The binder covers a loop-rich face of a 2Fe-2S ferredoxin-type domain-containing protein from Bdellovibrionales. Nonpolar side chains and exposed backbone run across this surface, bordered by charged residues and an aromatic tail. The binder is a helical minibinder of 67 residues. Every structure and outcome here comes from computer prediction, with nothing measured in a laboratory.

Target sequence: MPKVIIPQKNMTLDVEVGSNLMQVLLQAGLPVASSCDGDGICSMCRMKISGDVNPPELYEMDSLKRNKCEEGDRLSCQISITQDITVHTKYW

Starting binder sequence: SRIDAMIRENRDMMENDPKFSDEGVDMAIDNYQNVAEDKKLSKVVRDKFKAGKKELEAVKARRAAAQ

The two are predicted to dock like this:
């Protein structure tokens, strides 16, 4: 099972392949801002992510640019987990 | 609308969840401002985020007073 590694909380989550990152974090009790239904308007669920993930769609890239997000930032609501990843956010 | 629900949910979480950081509130305020400034988005959307930003600024003040 792929792992979501969360150094800020000393947590590691075992998740099913294809799991949505924002939902996994919320289910683990971690606060994540934003509920993105594919609107692509805000980057409230953004996180710095290390590891291989699905590439961003154009609307995600537009949202990240609008909000001046840094290299490595992705919208957690848009991430389908297939391999081990490490996540960081200023929300914690 | 989904935007209205999102703004409400974020405000309530930042008001009530002590695990959400103060730096996170500042980042959210900045994000709302960036949306409010983007002329590619409709005025209705921009105005919602402008009002949402004012609400988060009030949340930030209330969080600071509670410490």
């Amino acid at each position: 099972m792929p792992k979501v590694i969360i150094p800020q909380k000393n947590m590691t989550l075992d998740v099913e392949v294809g799991s949505n990152l924002m939902q996994v974090l919320l289910q683990a009790g971690l606060p994540v801002a934003s509920s993105c239904d594919g609107d692509g308007i805000c980057s409230m669920c953004r996180m710095k992510i290390s590891g291989d993930v699905n590439p961003p769609e154009l609307y995600e890239m537009d949202s990240l640019k609008r909000n001046k997000c840094e290299e490595g930032d992705r919208l957690s609501c848009q991430i389908s987990i297939t391999q081990d990843i490490t996540v960081h956010t200023k929300y914690w | 609308s989904r935007i209205d629900a999102m703004i409400r949910e974020n405000r309530d979480m930042m008001e009530n969840d002590p695990k959400f950081s103060d730096e996170g509130v500042d980042m959210a305020i900045d994000n709302y401002q960036n949306v409010a400034e983007d002329k590619k988005l409709s005025k209705v959307v921009r105005d919602k985020f402008k009002a949402g930003k004012k609400e988060l600024e009030a949340v930030k003040a209330r969080r600071a007073a509670a410490q």

Mutations are always in the binder, and the partners they touch are always in the target. Each trial is made on, and compared with, the current lead, which at first is the starting design.

Problem. The binder's second helix places N31 against the target's M44 and N67, and N34 against R66 and N67. Predict the outcome of N31→D with N34→E on complex formation.

Solution. Complex formation is predicted to be essentially unaffected, so the starting design stays. D31 keeps M44 and forms a salt bridge with R46, while E34 lies against N67 and K68. Elsewhere, the binder's V35 loses C42 and its D38 stops packing on R66. Gains and losses may cancel.

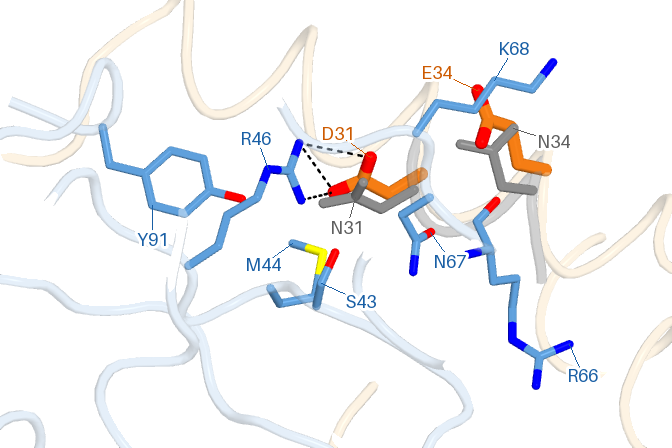
N31→D and N34→E near target M44, R46, N67 and K68, with old side chains gray, new ones orange and target residues blue. The close-ups each come from a single predicted structure, whose polar contacts are dashed; the text counts only contacts that most of the models share.

Problem. R2, in the binder's first helix, forms a salt bridge with D37 and a hydrogen bond to the backbone of S35. Does the R2→H variant bind less well than the current lead?

Solution. No, it is predicted to bind just as well, and the lead stands. H2 gives up both interactions and rests against C36, which suggests that they contribute little.

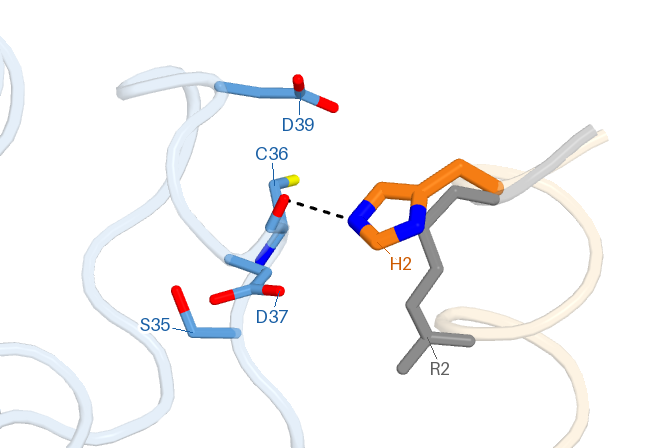
R2→H beside target S35, C36, D37 and D39.

Problem. Next along that helix, I3 only grazes the target's I41. Say whether I3→L raises binding.

Solution. It doesn't; predicted binding is flat, and I3 stays. L3 does settle against I41, but exchanging similar nonpolar side chains apparently changes too little to matter.

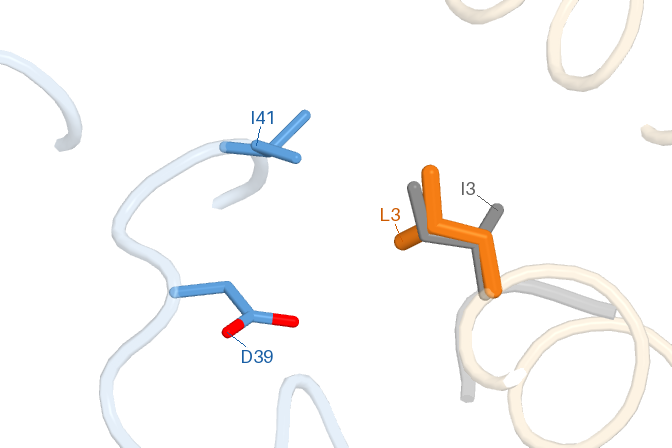
I3→L beside target D39 and I41.

Problem. N10, in the first helix, touches A33 and S34 and hydrogen-bonds to the S34 backbone. F20, in the following loop, lies against P31 and Y91. With N10→H and F20→W, is binding tightened or loosened?

Solution. Tightened, by the look of the prediction, and both mutations enter the current lead. H10 keeps the backbone bond and reaches M44. W20 retains P31 and Y91 and adds A33 and M44, while the binder's S21 shifts its packing from Y91 to W92. Larger rings plausibly cover this nonpolar patch more fully, though we cannot divide the credit between them.

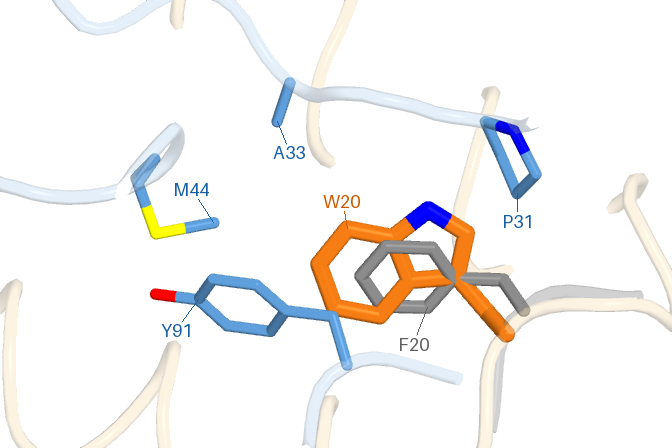
F20→W among target P31, A33, M44 and Y91.

Problem. M14, in the first helix, makes only glancing contact with the target's M44. Does M14→R impair binding?

Solution. Yes, predicted binding is severely impaired, and M14 stays. No reliable arrangement of the complex emerges, so we have no new contacts to read. A charge may be costly beside this nonpolar patch, or methionine may support the binder's own fold.

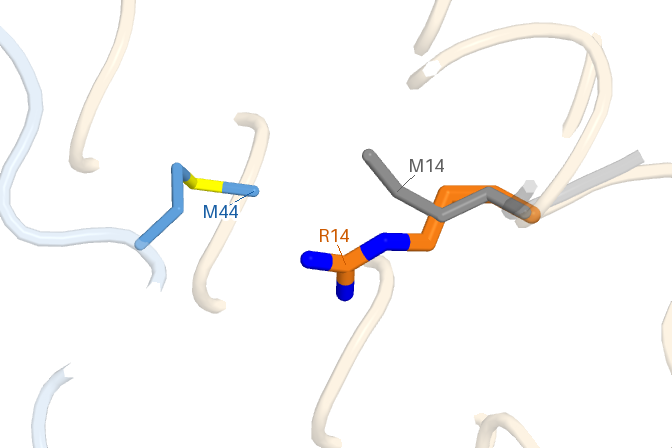
M14→R near target M44.

Problem. L41, in the loop after the binder's second helix, leans on R66. Predict the effect of L41→D on complex formation.

Solution. The prediction is essentially unchanged, as is the lead. D41 makes a salt bridge with R66, but the binder's D38 stops packing there, its M27 loses R46, and its N34 trades N67 for K68. The new charge pair may merely offset what is lost.

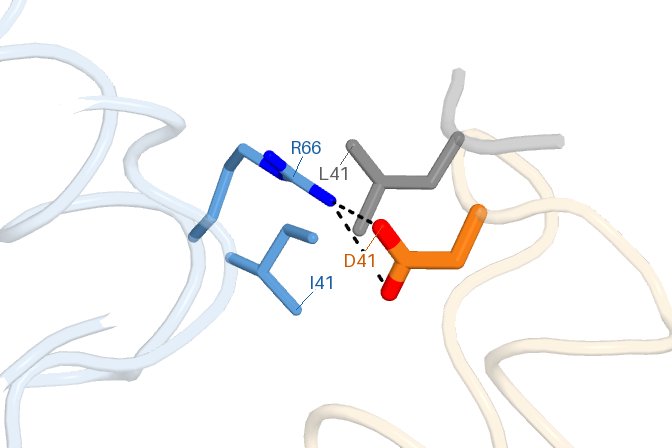
L41→D beside target I41 and R66.

Problem. In the first helix, R2 pairs with D37, and M6 nestles against S34, S35 and C42. Does the variant with R2→H and M6→F bind less well than the current lead?

Solution. Yes, it is predicted to bind less well and is set aside. Its placement on the target is uncertain. Since H2 was tolerated in the starting design, suspicion falls on F6, whose rigid ring may fit poorly where methionine can flex, but F6 is not tested alone.

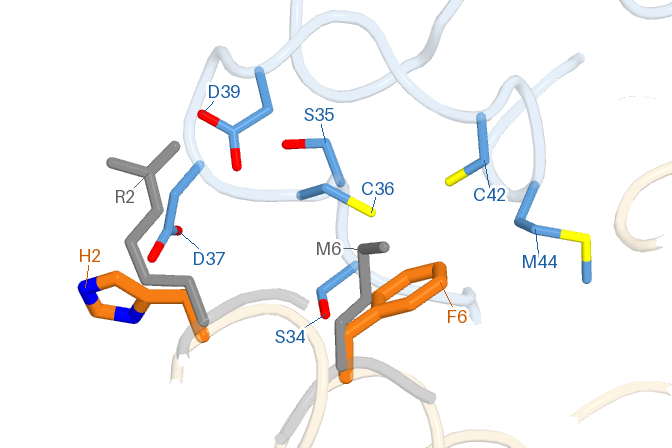
M6→F and R2→H near target S34, S35, C36, D37 and C42.

Problem. The binder's N34 touches R66 and N67, while F49, in its third helix, covers I41 and C42. Say whether N34→Q with F49→G raises binding.

Solution. It doesn't; it lowers predicted binding sharply, and neither is kept. The complex cannot be modelled with confidence. Glycine removes a large nonpolar side chain and tends to destabilize helices, a plausible cause, although Q34 may contribute.

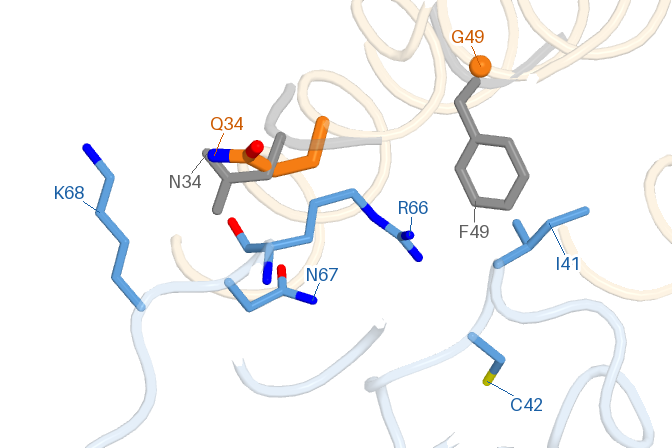
N34→Q and F49→G near target I41, C42, R66 and N67.

Problem. Beside N34, with its contacts to R66 and N67, the binder's V35 sits against I41 and C42. With N34→W and V35→W, is binding tightened or loosened?

Solution. Loosened, going by the prediction, so the lead stands. There is no dependable model of the contacts, but adjacent tryptophans may be too bulky for the space between the second helix and the target.

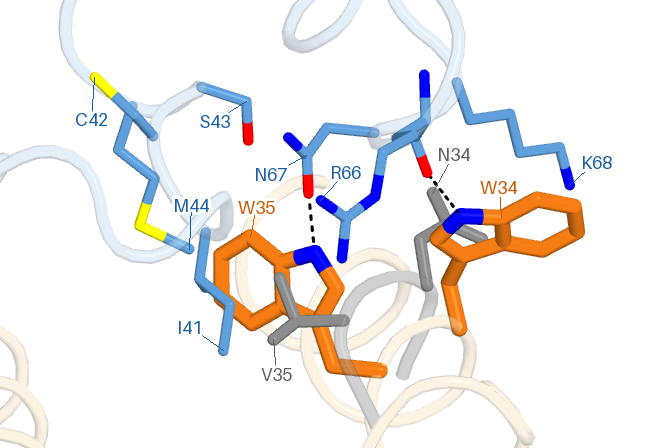
V35→W and N34→W near target I41, C42, R66 and N67.

Problem. A28, in the second helix, touches M44, and D38, in the loop beyond, forms a salt bridge with R66. Does A28→N with D38→E impair binding?

Solution. Yes, predicted binding is badly impaired, and both are dropped. No trustworthy binding geometry is found. E38 preserves the charge, whereas N28 puts a larger, polar group beside methionine, so N28 is the likelier, though unproven, cause.

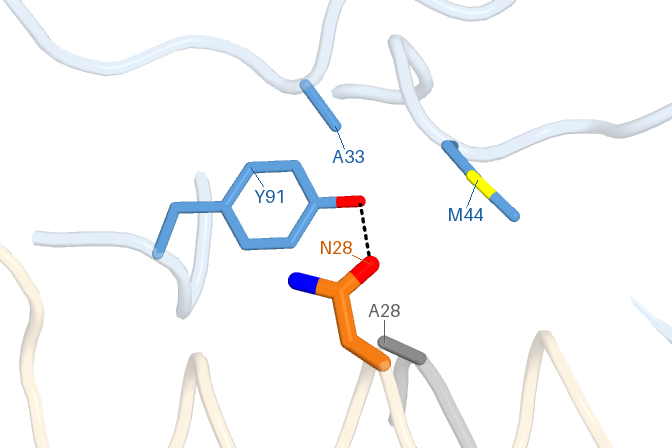
A28→N near target A33, M44 and Y91.

Problem. The binder's H10 touches A33 and M44 and bonds to the S34 backbone, while its loop residue K19 lies along L30 and P31. Predict the outcome of H10→Q with K19→R on complex formation.

Solution. Complex formation is predicted to be disfavoured, so the lead stays. Q10 keeps the same partners, and R19 exchanges L30 for a hydrogen bond to the G29 backbone. The binder's R2 and N31 also gain hydrogen bonds to target backbone, while its M27 loses R46. These contacts do not readily explain the decline.

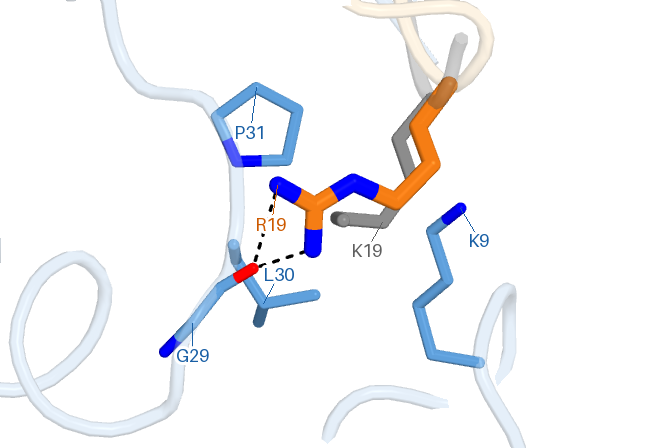
K19→R beside target K9, G29, L30 and P31.

Problem. R11, in the first helix, has no lasting target contact. In the current lead, N31 touches M44 and N67 and hydrogen-bonds to R46 and Y91. Does the variant with R11→K and N31→M bind less well?

Solution. Yes, less well according to the model, and it is discarded. K11 likewise finds no steady partner. M31 spreads across C42, S43, M44 and N67 but forfeits the hydrogen bonds, and the binder's M27 loses R46. Those polar interactions may be worth more than broader packing, though K11 cannot be excluded.

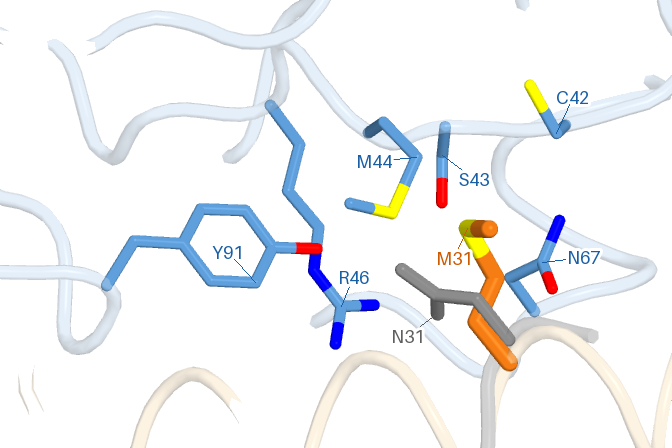
N31→M among target C42, S43, M44, R46, N67 and Y91.

Problem. Again take the binder's N31, lying against M44 and N67 and bonded to R46 and Y91. Say whether N31→D alone raises binding.

Solution. It does, by a large predicted margin, and D31 joins the current lead. It keeps M44 and the Y91 hydrogen bond and forms a salt bridge with R46. The binder's K19 gains K9, while its E23, M27 and A28 lose contacts. Aspartate probably succeeds by adding a complementary charge in nearly the same shape. In the first trial, either E34 masked the benefit or the benefit depends on H10 and W20, which were then absent.

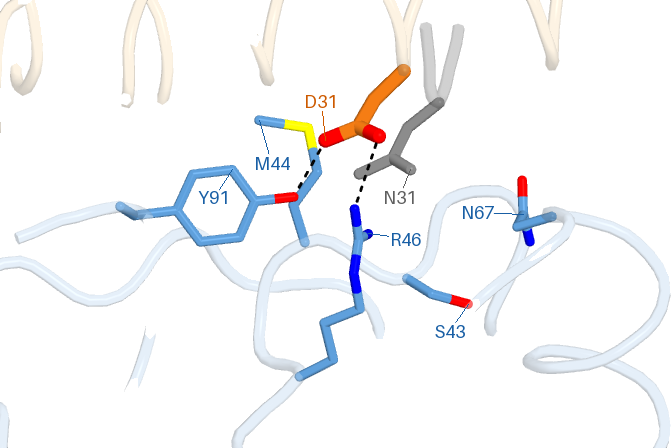
N31→D among target M44, R46, N67 and Y91.

Problem. The binder's K19 now touches K9, L30 and P31, with hydrogen bonds to K9 and the G29 backbone. With K19→V, is binding tightened or loosened?

Solution. Seemingly neither, in the prediction, so K19 remains. V19 loses the hydrogen bonds but rests on K9, P31 and W92. Nonpolar contact appears to serve about equally well here.

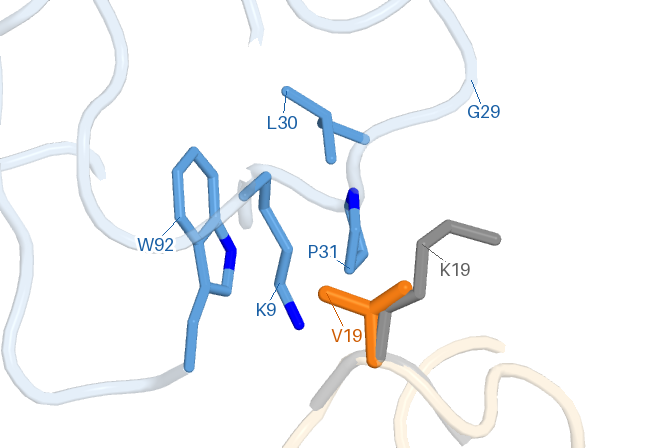
K19→V beside target K9, G29, L30, P31 and W92.

Problem. The binder's I3 now rests on I41, and its D31 engages M44, R46 and Y91. Does I3→Q with D31→H impair binding?

Solution. Yes, the predicted loss is large, and the lead is unchanged. Q3 still touches I41. H31 lies against C42, M44 and N67 without the salt bridge or hydrogen bond, while the binder's A28 regains M44 and its V35 loses C42. Losing the charge pair with R46 is the likely reason, although Q3 may share the blame.

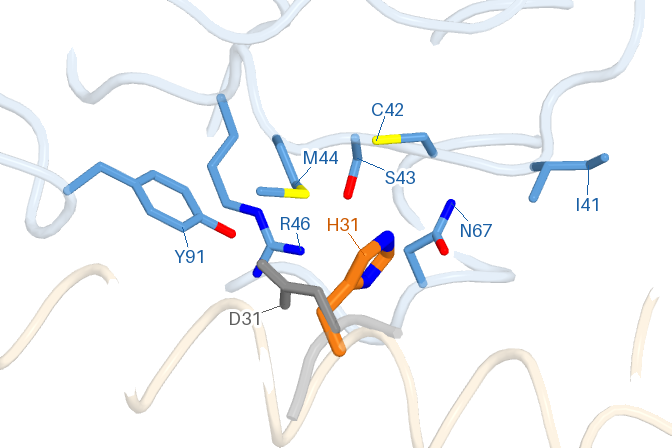
D31→H among target C42, M44, R46, N67 and Y91.

Problem. In the current lead, R2 forms its salt bridge with the target's D39. Predict the effect of R2→S on complex formation.

Solution. It is predicted to leave complex formation unaffected, and R2 stays. S2 only brushes D37. A salt bridge near the chain's end is probably exposed to water and worth little.

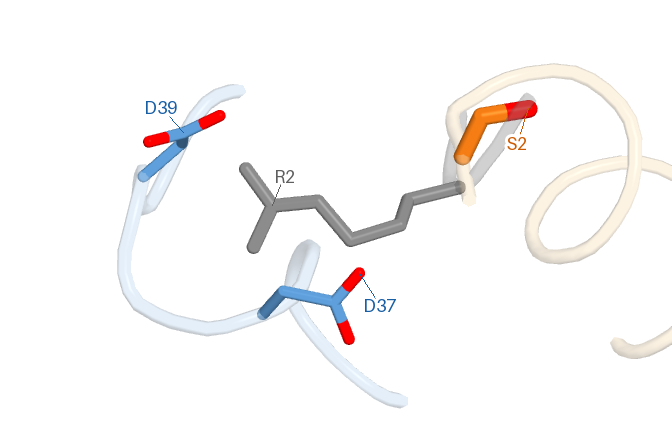
R2→S beside target D37 and D39.

Problem. In the first helix, I3 touches I41, while H10 covers A33 and M44 and bonds to the S34 backbone. Does the variant with I3→F and H10→S bind less well than the current lead?

Solution. Yes, far less well in the prediction, and neither is kept. F3 maintains contact with I41, but S10 scarcely reaches A33 and loses both M44 and the hydrogen bond. The binder's M13 also loses V32. Serine is probably too short for this site, though the effect of F3 is not separated.

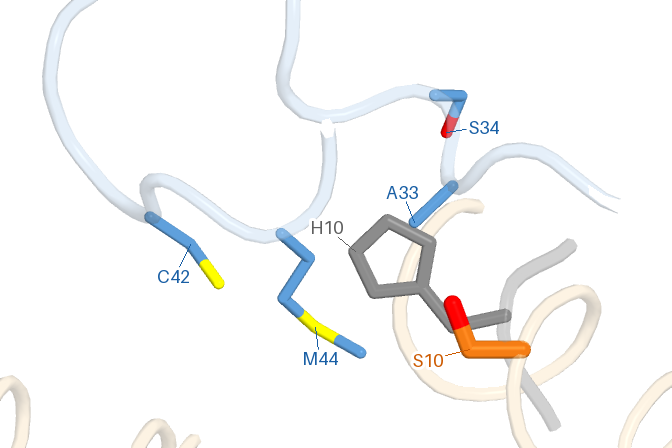
H10→S near target A33, S34, C42 and M44.

Problem. Return to the binder's R2 and its salt bridge with D39. Say whether R2→V raises binding.

Solution. It doesn't; modelled binding is level, and the lead stands. V2 rests against D37, and the binder's H10 loses M44. With histidine, serine and valine each tolerated, position 2 appears undemanding.

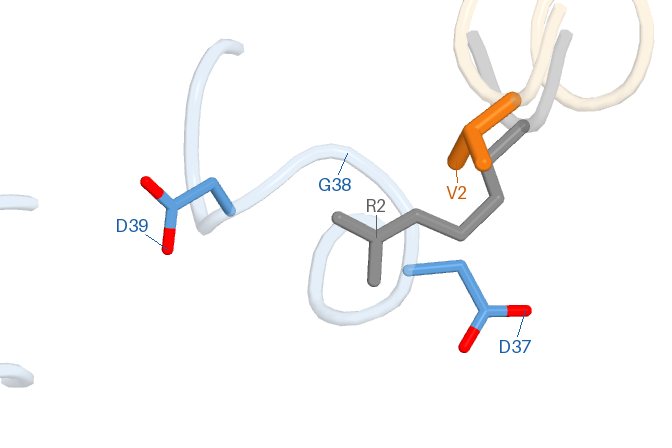
R2→V beside target D37, G38 and D39.

Problem. The binder's loop residue D38 lies against R66 and forms a salt bridge with it. With D38→V, is binding tightened or loosened?

Solution. Tightened, by the look of the model, and V38 enters the current lead. It keeps the contact with R66 without the charge pair, while the binder's R2 loses its bridge to D39 and its H10 loses M44. The contacts alone do not explain the gain. Valine may suit the nonpolar stem of arginine, or favour a better loop shape.

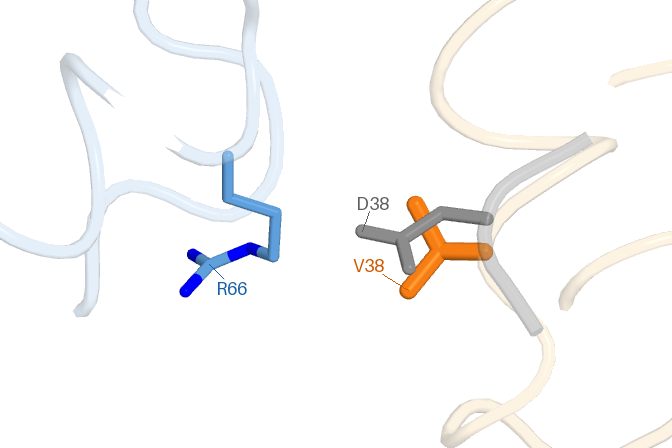
D38→V beside target R66.

The best design overall carries N10→H, F20→W, N31→D and D38→V. It is predicted to bind far better than the starting design, with a confidently modelled interface.

Final binder sequence: SRIDAMIREHRDMMENDPKWSDEGVDMAIDDYQNVAEVKKLSKVVRDKFKAGKKELEAVKARRAAAQ

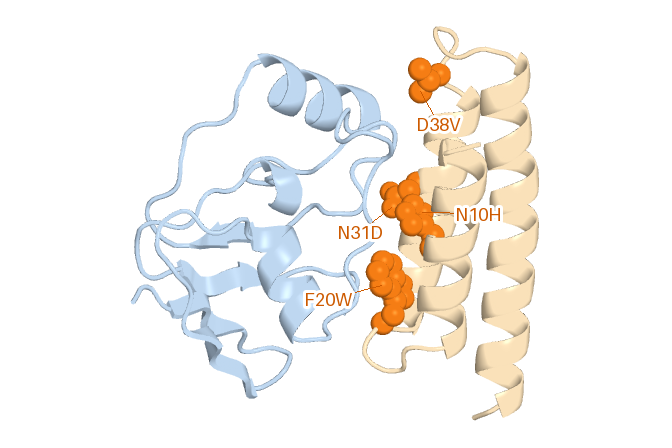
The final complex, with the target pale blue, the binder pale orange and side chains that differ from the start as orange spheres.

What does this target want from a binder? The predictions most clearly favour aspartate at binder position 31, pairing with the target's R46 and hydrogen-bonding to Y91. They also favour H10 and W20 together, with histidine bonding to the S34 backbone and tryptophan covering P31, A33 and Y91. At position 38, valine is preferred to aspartate against R66. Around these, the binder's M6, V35 and F49 provide nonpolar cover near the target's I41, and its S21 bonds to the backbone of K90 and Y91. Binder positions 2, 19 and 41 allow some freedom.

The predictions argue against arginine at binder position 14. Less certainly, because these mutations come in pairs, they discourage bulky rings at 6, 34 and 35, a larger polar residue at 28, a short side chain at 10, glycine at 49, and methionine or histidine at 31. A salt bridge is not valuable in itself: the one to the target's R46 appears to matter greatly, while those to D37, D39 and R66 appear dispensable.